Nanobody variants against a glycan binding protein Y3-like domain

The target was a glycan binding protein Y3-like domain-containing protein from leotiomyceta.

Target sequence: MKTTTILATLAVVLGASIDGVTATCFRSGDIFQDKGNARWHVERACKGYDNQQGFFQGTFAAGESKYTCVQGSTTQKYDITVRNENTNAAIDLNDDDCVLRLHNEINGCDHGGDSTVSGWRFIVDPNNGIC

Starting nanobody, numbered sequentially like the target: QVQLQESGGGLVQPGGSLRLSCAASGSISGDPQMGWYRQAPGKQREPVAISIDEGYIDYAEPVKGRFTISRDNAQNKVYLQMNSLKPEDTAVYYCWLQYYRNVKHSWGQGTQVTVSS

Folding the sequences together gives this model.
């Protein structure tokens, strides 16, 4: 008898009704002025641009949190965080997964979101002000 | 390491115009965000205009319709055309740049703009 391993879909920590695609949203604070712009900045932070490495590309040390601030407009900034929740191992973050997961915090959440999925924490938080 | 240098500031009467220039020295590959901030006496530094590649431009409300940002990526320059200047536009104007791989933003030394009779 062969053991069948079922790869689990991504689980949502809070209020999930759709596995692997639901972000845990902030309930208050600034609303994204332009979600398209926020997604665009996430893509560059995750994948880089014009031979420049993106801020979140590559290996996160065990338990490492990386934070950056992007000035999204003259009145709104994006506070963006990614953390490797595995405190015992360094793990490489796949670029497409970085984009997908941070985009979920934008697409699913008017106030931004903070979700933990598959051992990673992803935060996009629009805030009034400047970096 | 990129260094930024502003020019074009000065004294101008209300209703006048100035064009600020910012030259970047060193490599600016990767098409960073670029823009202008200002700081008036006794106030916090505030964004005036932000330009990113692909046509996104945002202006602070007090300058909309009067100020125009433009870029010359081939020359590594950004400009701020300031029209219909008012005394409340009096400030030190800073050129600003952000790469996505850096937490810290880059700043010029500033150029004084004074709008007075």
């Amino acid at each position: 008898m062969k053991t069948t391993t079922i790869l689990a879909t991504l689980a949502v920590v809070l209020g999930a009704s759709i596995d692997g695609v639901t972000a845990t949203c902030f309930r208050s604070g600034d609303i994204f002025q332009d979600k398209g712009n926020a997604r665009w900045h996430v893509e560059r932070a995750c994948k880089g641009y014009d031979n420049q490495q993106g801020f979140f590309q590559g290996t996160f040390a065990a338990g490492e949190s990386k934070y950056t601030c992007v000035q999204g407009s003259t009145t709104q900034k994006y506070d963006i965080t990614v953390r490797n929740e595995n405190t015992n191992a360094a793990i490489d973050l796949n670029d497409d997964d970085c984009v997908l997961r941070l985009h979920n915090e934008i697409n699913g959440c008017d106030h931004g979101g903070d979700s933990t999925v598959s051992g990673w924490r992803f935060i996009v938080d629009p805030n009034n002000g400047i970096c | 390491q990129v260094q930024l240098q502003e020019s074009g500031g000065g004294l101008v009467q209300p209703g006048g115009s100035l064009r600020l220039s910012c030259a970047a020295s060193g490599s600016i590959s990767g098409d960073p965000q670029m823009g202008w901030y200002r700081q008036a006496p006794g106030k916090q530094r505030e964004p005036v205009a932000i330009s990113i590649d692909e046509g996104y431009i945002d202006y602070a409300e007090p300058v909309k319709g009067r100020f125009t940002i433009s870029r010359d990526n081939a020359q590594n320059k950004v400009y701020l055309q300031m029209n219909s200047l008012k005394p409340e536009d009096t400030a030190v104007y800073y050129c600003w740049l952000q790469y996505y791989r850096n937490v810290k933003h880059s700043w010029g030394q500033g150029t004084q703009v004074t709008v007075s009779s």

All structures and binding effects described here were computational predictions, not measurements.

The first variant changed Y to F at position 100, in CDR3, and was expected to be a much weaker binder than the starting design, which remained the template. Y100 had lain against the target's helical residues H41 and R44 and hydrogen bonded to H41. Phenylalanine keeps the ring but lacks the hydroxyl, and with it no reliable binding pose emerged. The ring's polar tip probably helped to locate the loop.

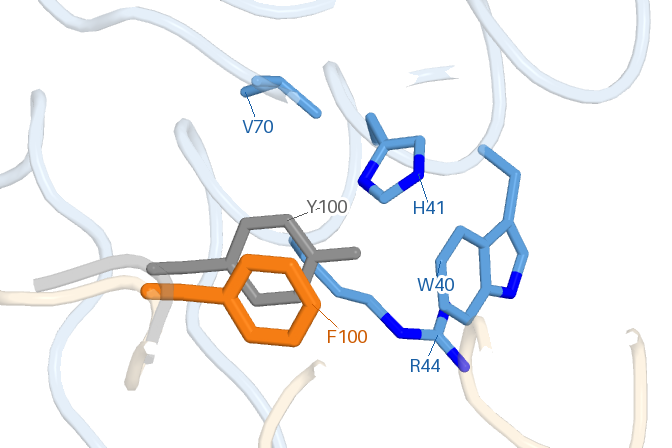
Y to F at position 100, with the old side chain in gray, the new one in orange and target residues W40, H41, R44 and V70 in blue. Here and below, any dashes link polar atoms that lie close in one sampled model; a bond that most other predictions lack is treated as absent in the text.

Changing R to K at position 101, also in CDR3, gave a variant expected to bind more weakly. Lysine preserved both the positive charge and arginine's hydrogen bond to target Q52. The losses were elsewhere, as binder Q33 came away from target H41 and binder D58 stopped packing against target T74, which suggested a small shift of the whole nanobody.

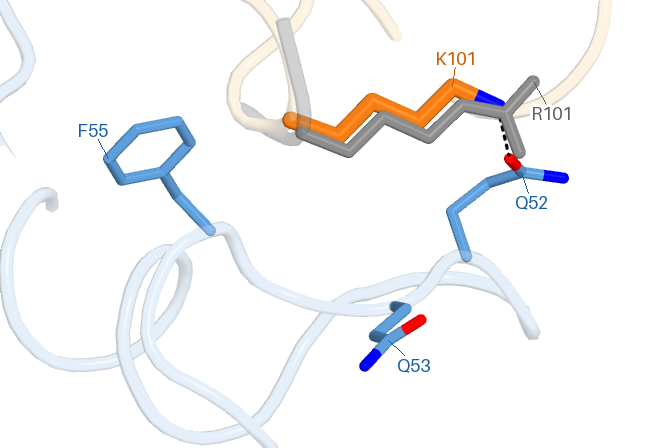
R to K at position 101, with target Q52, Q53 and F55.

With Y to L at position 56, in CDR2, the nanobody was expected to be a weaker binder. The tyrosine had rested on target N37 and hydrogen bonded to the backbone of G72. Leucine, shorter and without a polar group, made no lasting contact, and the hydrogen bond from framework Y37 to target Q71 also disappeared.

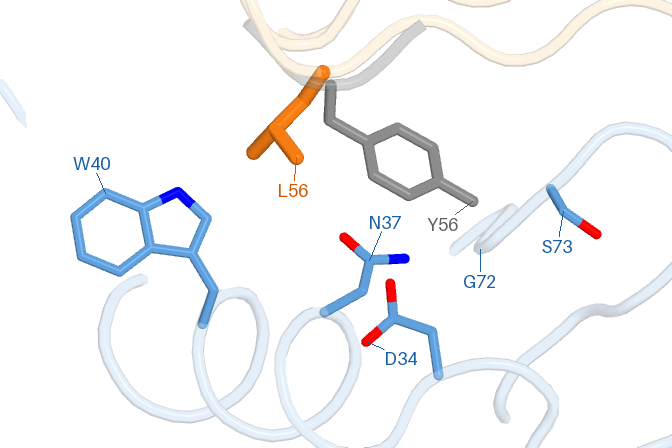
Y to L at position 56, with target D34, N37, W40, G72 and S73.

A much weaker binder was predicted for D to Y at position 58, in CDR2. The aspartate had fitted against the target loop at S73 and T74, hydrogen bonding to both the backbone and the side chain of T74. The tyrosine variant could not be placed on the target with confidence. A large ring was probably a poor substitute for a compact carboxylate able to accept both bonds.

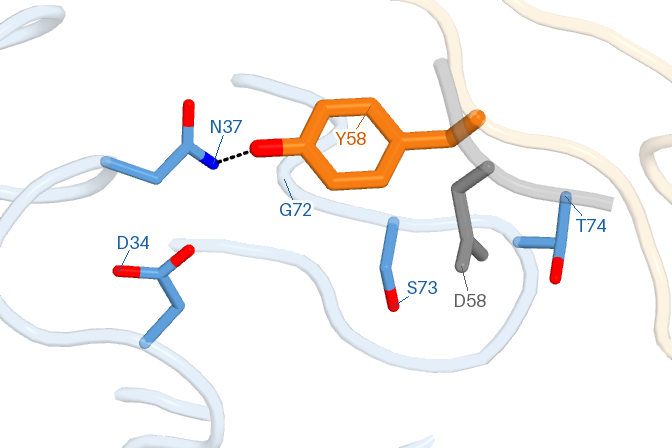
D to Y at position 58, with target D34, N37, G72, S73 and T74.

The mutation I to F at position 52, in CDR2, was expected to weaken binding greatly. Isoleucine had sat against W40 and H41 on the target helix, and the variant had no dependable pose. With the surrounding binder residues as they were, the longer, rigid side chain may have been hard to accommodate.

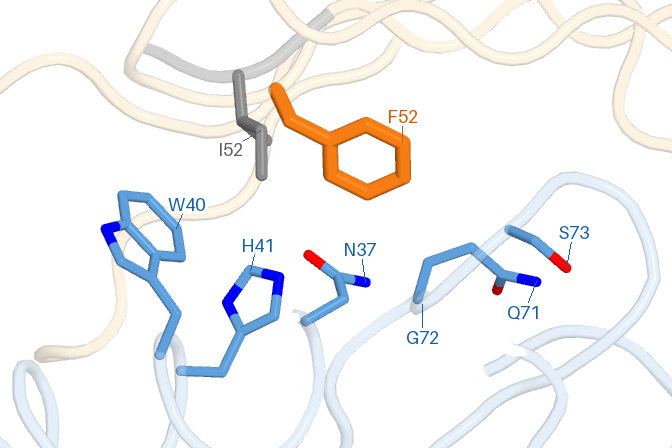
I to F at position 52, with target N37, W40, H41, Q71, G72 and S73.

The variant with D to G at position 58 was expected to be a far weaker binder, and the model found no convincing way to dock it. Glycine adds no bulk but removes the carboxylate that had engaged target T74. Since a larger and a smaller replacement had both fared badly, the aspartate's hydrogen bonds seemed to matter more than size alone.

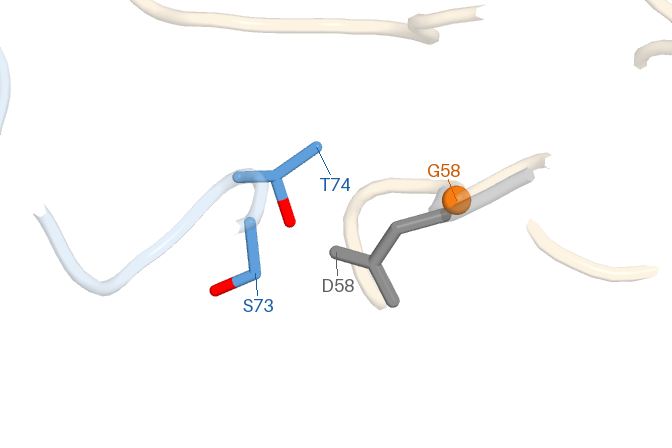
D to G at position 58, with the variant laid onto the earlier design's pose beside target S73 and T74.

For G to A at position 30, in CDR1, the prediction was a weaker binder. Alanine touched target D50 but lost the hydrogen bond that glycine's backbone had made to it. Binder D31 gained contact with target W40, while hydrogen bonds from binder D31, Y37 and R101 to target R44, Q71 and Q52, respectively, were lost. Even a methyl group may have altered how this loop sat.

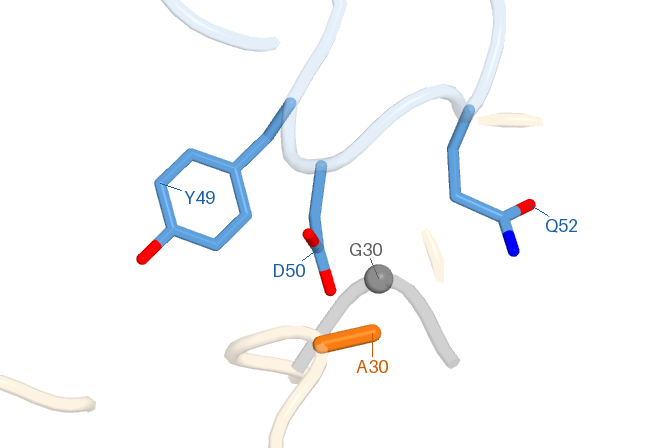
G to A at position 30, with target Y49, D50 and Q52.

Changing R to Y at position 101 produced a variant expected to be a much stronger binder, and it became the template. Arginine had offered only a hydrogen bond to target Q52. Tyrosine nestled among target H41, R44, A45, Y49, F55 and V70, hydrogen bonded to H41 and R44, and reached T68 through its backbone. Binder Y100 moved off H41 and onto target Y49 and Q52, while binder D31 left Y49. The gain probably came from burying a ring among largely nonpolar neighbours while still giving its hydroxyl partners.

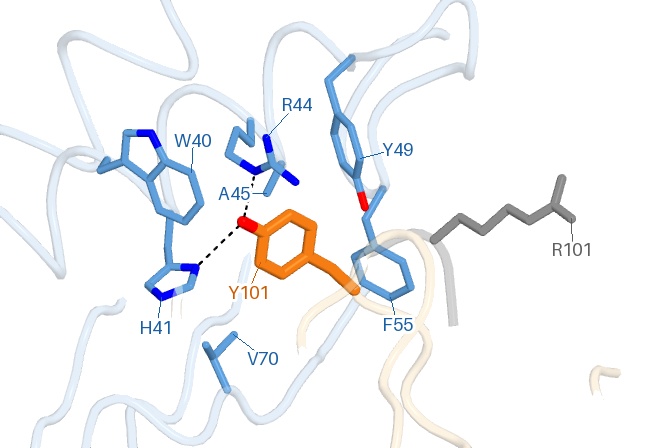
R to Y at position 101, with the old binder laid onto the new pose beside target W40, H41, R44, A45, Y49, F55 and V70.

Another variant combined Q to L at position 98, Y to H at position 100, Y to M at position 101 and N to L at position 102, all in CDR3. It was expected to be a much weaker binder than the new template and yielded no trustworthy pose. It gave up the side chain of Q98, which had hydrogen bonded to the backbone of target C69, along with both tyrosines; N102 had only grazed target F55 and T68. Losing Y101 was a plausible cause, but the mutations could not be judged separately.

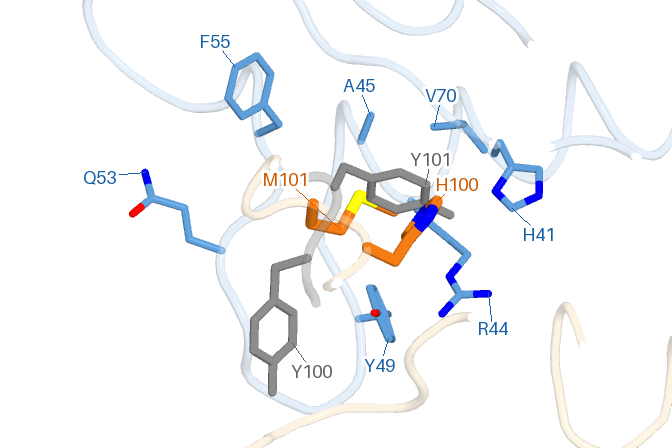
Y to M at position 101 and Y to H at position 100, with target H41, R44, A45, Y49, F55 and V70.

On the Y101 template, I to F at position 52 was again expected to give a much weaker binder. This time there was a pose, in which phenylalanine lay against target G72 instead of W40 and H41. Binder Q98 gained a hydrogen bond to the backbone of target Q71, but binder D31, Q33 and Y100 lost their contacts with target R44, H41 and Y49, respectively. In this setting the ring appeared to loosen the hold on the helix.

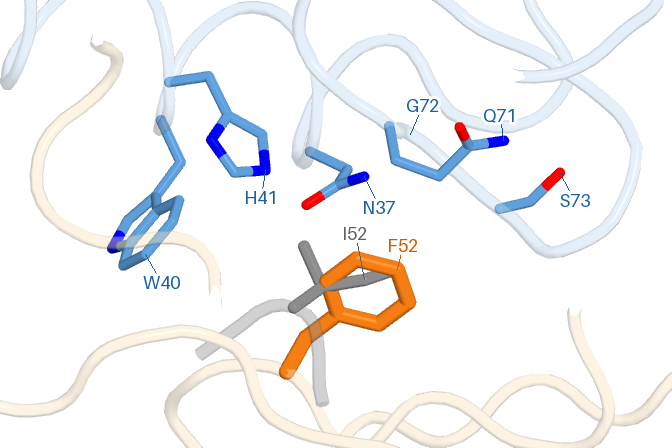
I to F at position 52, with target N37, W40, H41, Q71, G72 and S73.

Replacing Q with M at position 33, in CDR1, was also expected to make a far weaker binder. Glutamine had packed against target H41, whereas methionine only brushed it. Binder D31 and Y101 both lost hydrogen bonds to target R44, and Y101 left A45. The damage may therefore have come indirectly, through a poorer seating of Y101.

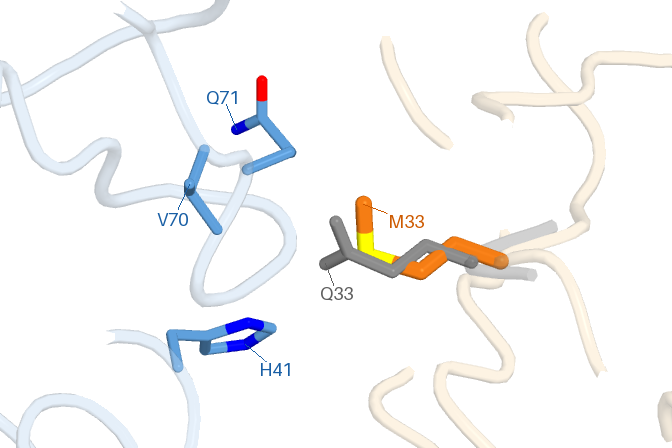
Q to M at position 33, with target H41, V70 and Q71.

A further variant joined Q to M at position 33, I to F at position 52, Y to H at position 100 and V to G at position 103. It was expected to be a stronger binder and became the template, although the first two mutations had each been very unfavorable alone. M33 packed on target H41, F52 lay on G72, and H100 moved from the tyrosine's site at Y49 and Q52 to W40 and R44. G103, in CDR3, gave up valine's contact with target F55 and only skimmed the strand from T68 to V70.

The interface rearranged around these mutations. Binder D53 formed a salt bridge with target R44, and binder Q98 added contacts with V70 and the Q71 backbone. Y101 now lay against target R44, G48, Y49 and Q52, pairing backbone to backbone with F55. Binder D31, I50 and D58 lost contacts with target R44, Q71 and S73, respectively. The smaller residues at 100 and 103 may have allowed a fit that suited M33 and F52, but no single mutation could take the credit.

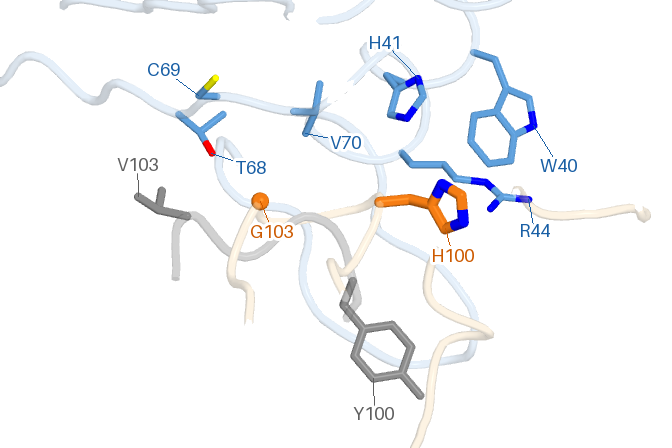
Y to H at position 100 and V to G at position 103, with the old binder laid onto the new pose beside target W40, H41, R44, T68, C69 and V70.

With H to G at position 100, a much weaker binder was expected. The histidine ring had covered target W40 and R44, while glycine offered only a backbone hydrogen bond to Y49. Binder N102 also lost its backbone hydrogen bond to target T68. New contacts from binder D58 to target S73 and from binder H105 to target C131 apparently did not make up for the missing ring.

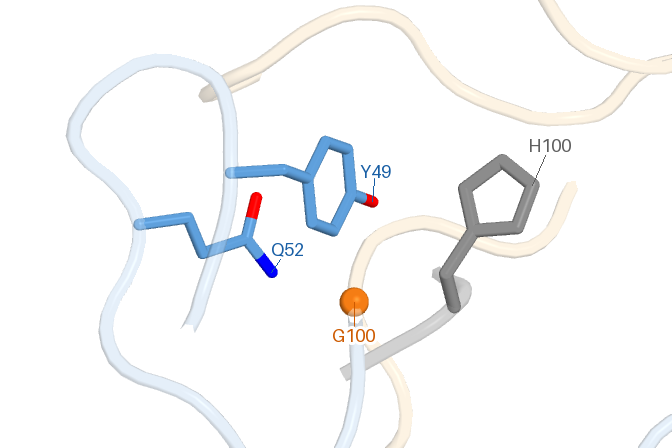
H to G at position 100, with the old binder laid onto the new pose beside target Y49 and Q52.

The Y to L mutation at position 101 was expected to leave a far weaker binder. Tyrosine had spanned target R44, G48, Y49 and Q52, and with leucine the complex had no well-defined pose. A hydrophobic side chain alone seemed insufficient at this partly polar site.

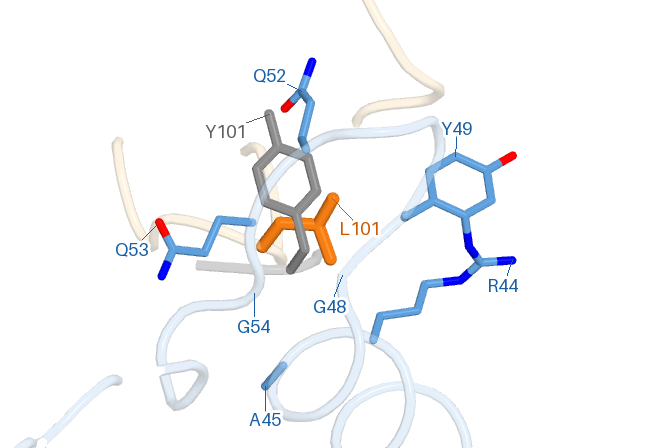
Y to L at position 101, with target R44, A45, G48, Y49, Q52, Q53 and G54.

Changing Q to W at position 98 was predicted to weaken binding sharply. Tryptophan kept the packing against target V70 but lost glutamine's hydrogen bonds to the backbone of C69 and Q71. Binder Y101 lost its contacts with target R44 and Y49 and its backbone pairing with F55, although CDR2 gained some packing. The bulky ring probably displaced CDR3 from a strand better served by a slim amide.

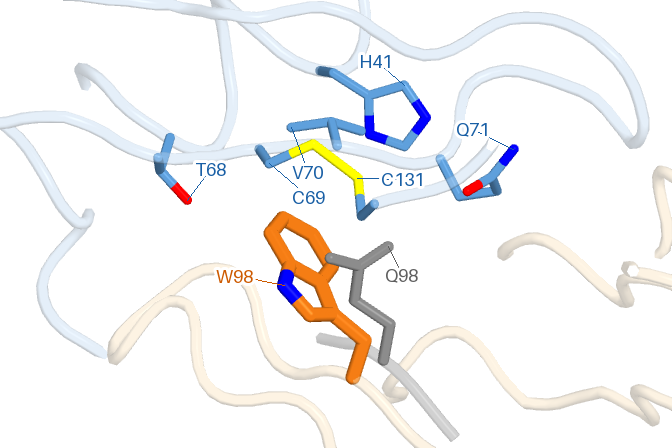
Q to W at position 98, with target H41, T68, C69, V70, Q71 and C131.

The variant with G to L at position 30 was expected to be a much weaker binder. Leucine kept the backbone hydrogen bond to target D50 and added packing on Y49. Elsewhere, binder H105 reached target C131 and binder N102 left target F55. These contacts did not explain so large a drop, though the earlier alanine result also pointed to a preference for glycine.

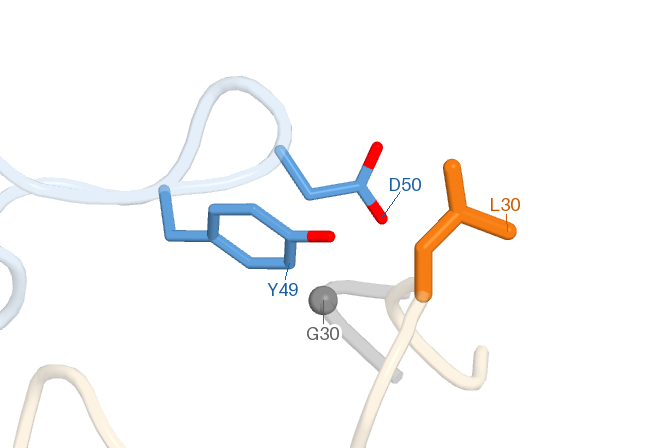
G to L at position 30, with the old binder laid onto the new pose beside target Y49 and D50.

For Y to T at position 101, the expectation was a weaker binder, though by less than with leucine. Threonine retained the packing on target R44, G48 and Y49 and the backbone pairing with F55, and it hydrogen bonded to Q52. Binder Y99 and H100 gained contacts with target Q52 and H41, respectively. The hydroxyl may have helped to preserve the pose, while the small side chain probably covered less surface than tyrosine.

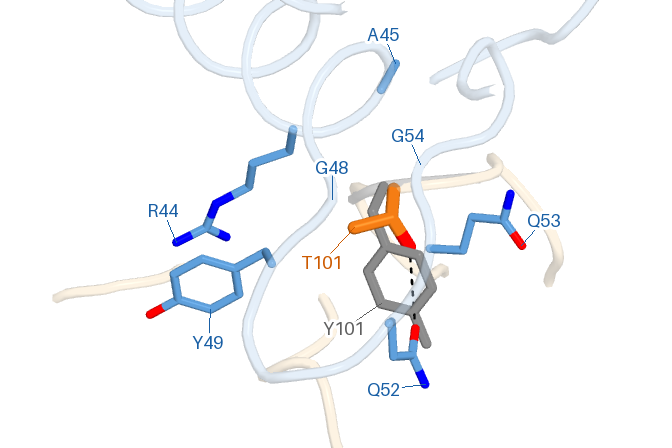
Y to T at position 101, with target R44, A45, G48, Y49, Q52, Q53 and G54.

Changing H to Q at position 105, in CDR3, gave a variant expected to be a stronger binder, and it was adopted as the template. Histidine had made no persistent contact in the preceding template, and glutamine only grazed target C131. Binder F52 gained packing on target H41 and binder D58 regained S73, while Y101 left target Y49. The benefit was probably indirect, since position 105 itself made so little contact.

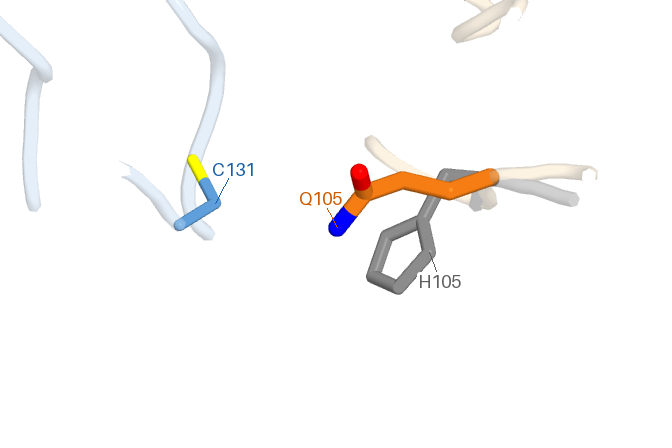
H to Q at position 105, with target C131.

This variant was the best overall, with a confidently modelled interface, and was expected to be a much stronger binder than the starting design. It carried M33, F52, H100, Y101, G103 and Q105.

Final sequence: QVQLQESGGGLVQPGGSLRLSCAASGSISGDPMMGWYRQAPGKQREPVAISFDEGYIDYAEPVKGRFTISRDNAQNKVYLQMNSLKPEDTAVYYCWLQYHYNGKQSWGQGTQVTVSS

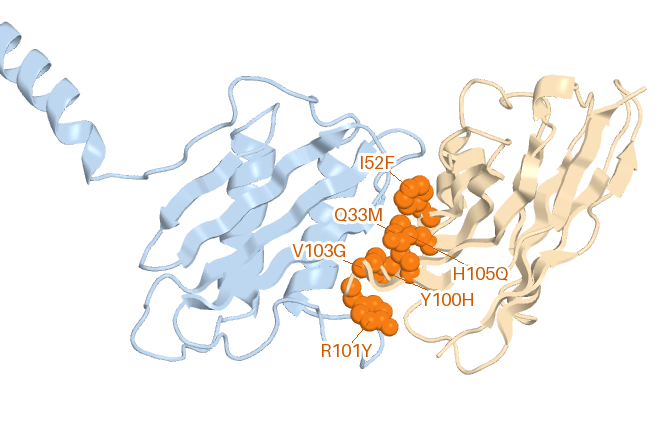
The whole final complex, with the target in pale blue, the binder in pale orange and the side chains that differ from the start as orange spheres.

The predictions favored a binder whose CDR3 spanned the target's helix at W40 to R44, the loop that follows it and the strand at T68 to Q71. Position 101 did best with tyrosine against target R44, G48 and Q52, its backbone paired with F55. Position 100 favored a ring with a polar group, in the end a histidine that packed on target W40, R44 and Y49 and hydrogen bonded to R44. Glutamine at 98 and the backbone of N102 held the strand through hydrogen bonds, and glutamine was preferred to histidine at the peripheral position 105.

Outside CDR3, the predictions favored aspartate at 58 for target T74, glycine at 30 beside target D50, and tyrosine over leucine at 56. Binder D53 supplied a negative charge opposite target R44, while binder Y37, P47, I50 and W96 provided packing around target I130, T74 and Q71, though none of these was varied. The changes to avoid were added bulk at 30 or 98, loss of the carboxylate at 58, phenylalanine or glycine at 100, and nonaromatic residues at 101. M33 and F52, both against target H41 in the final design, were favored only as a set with H100 and G103 and were poor choices alone.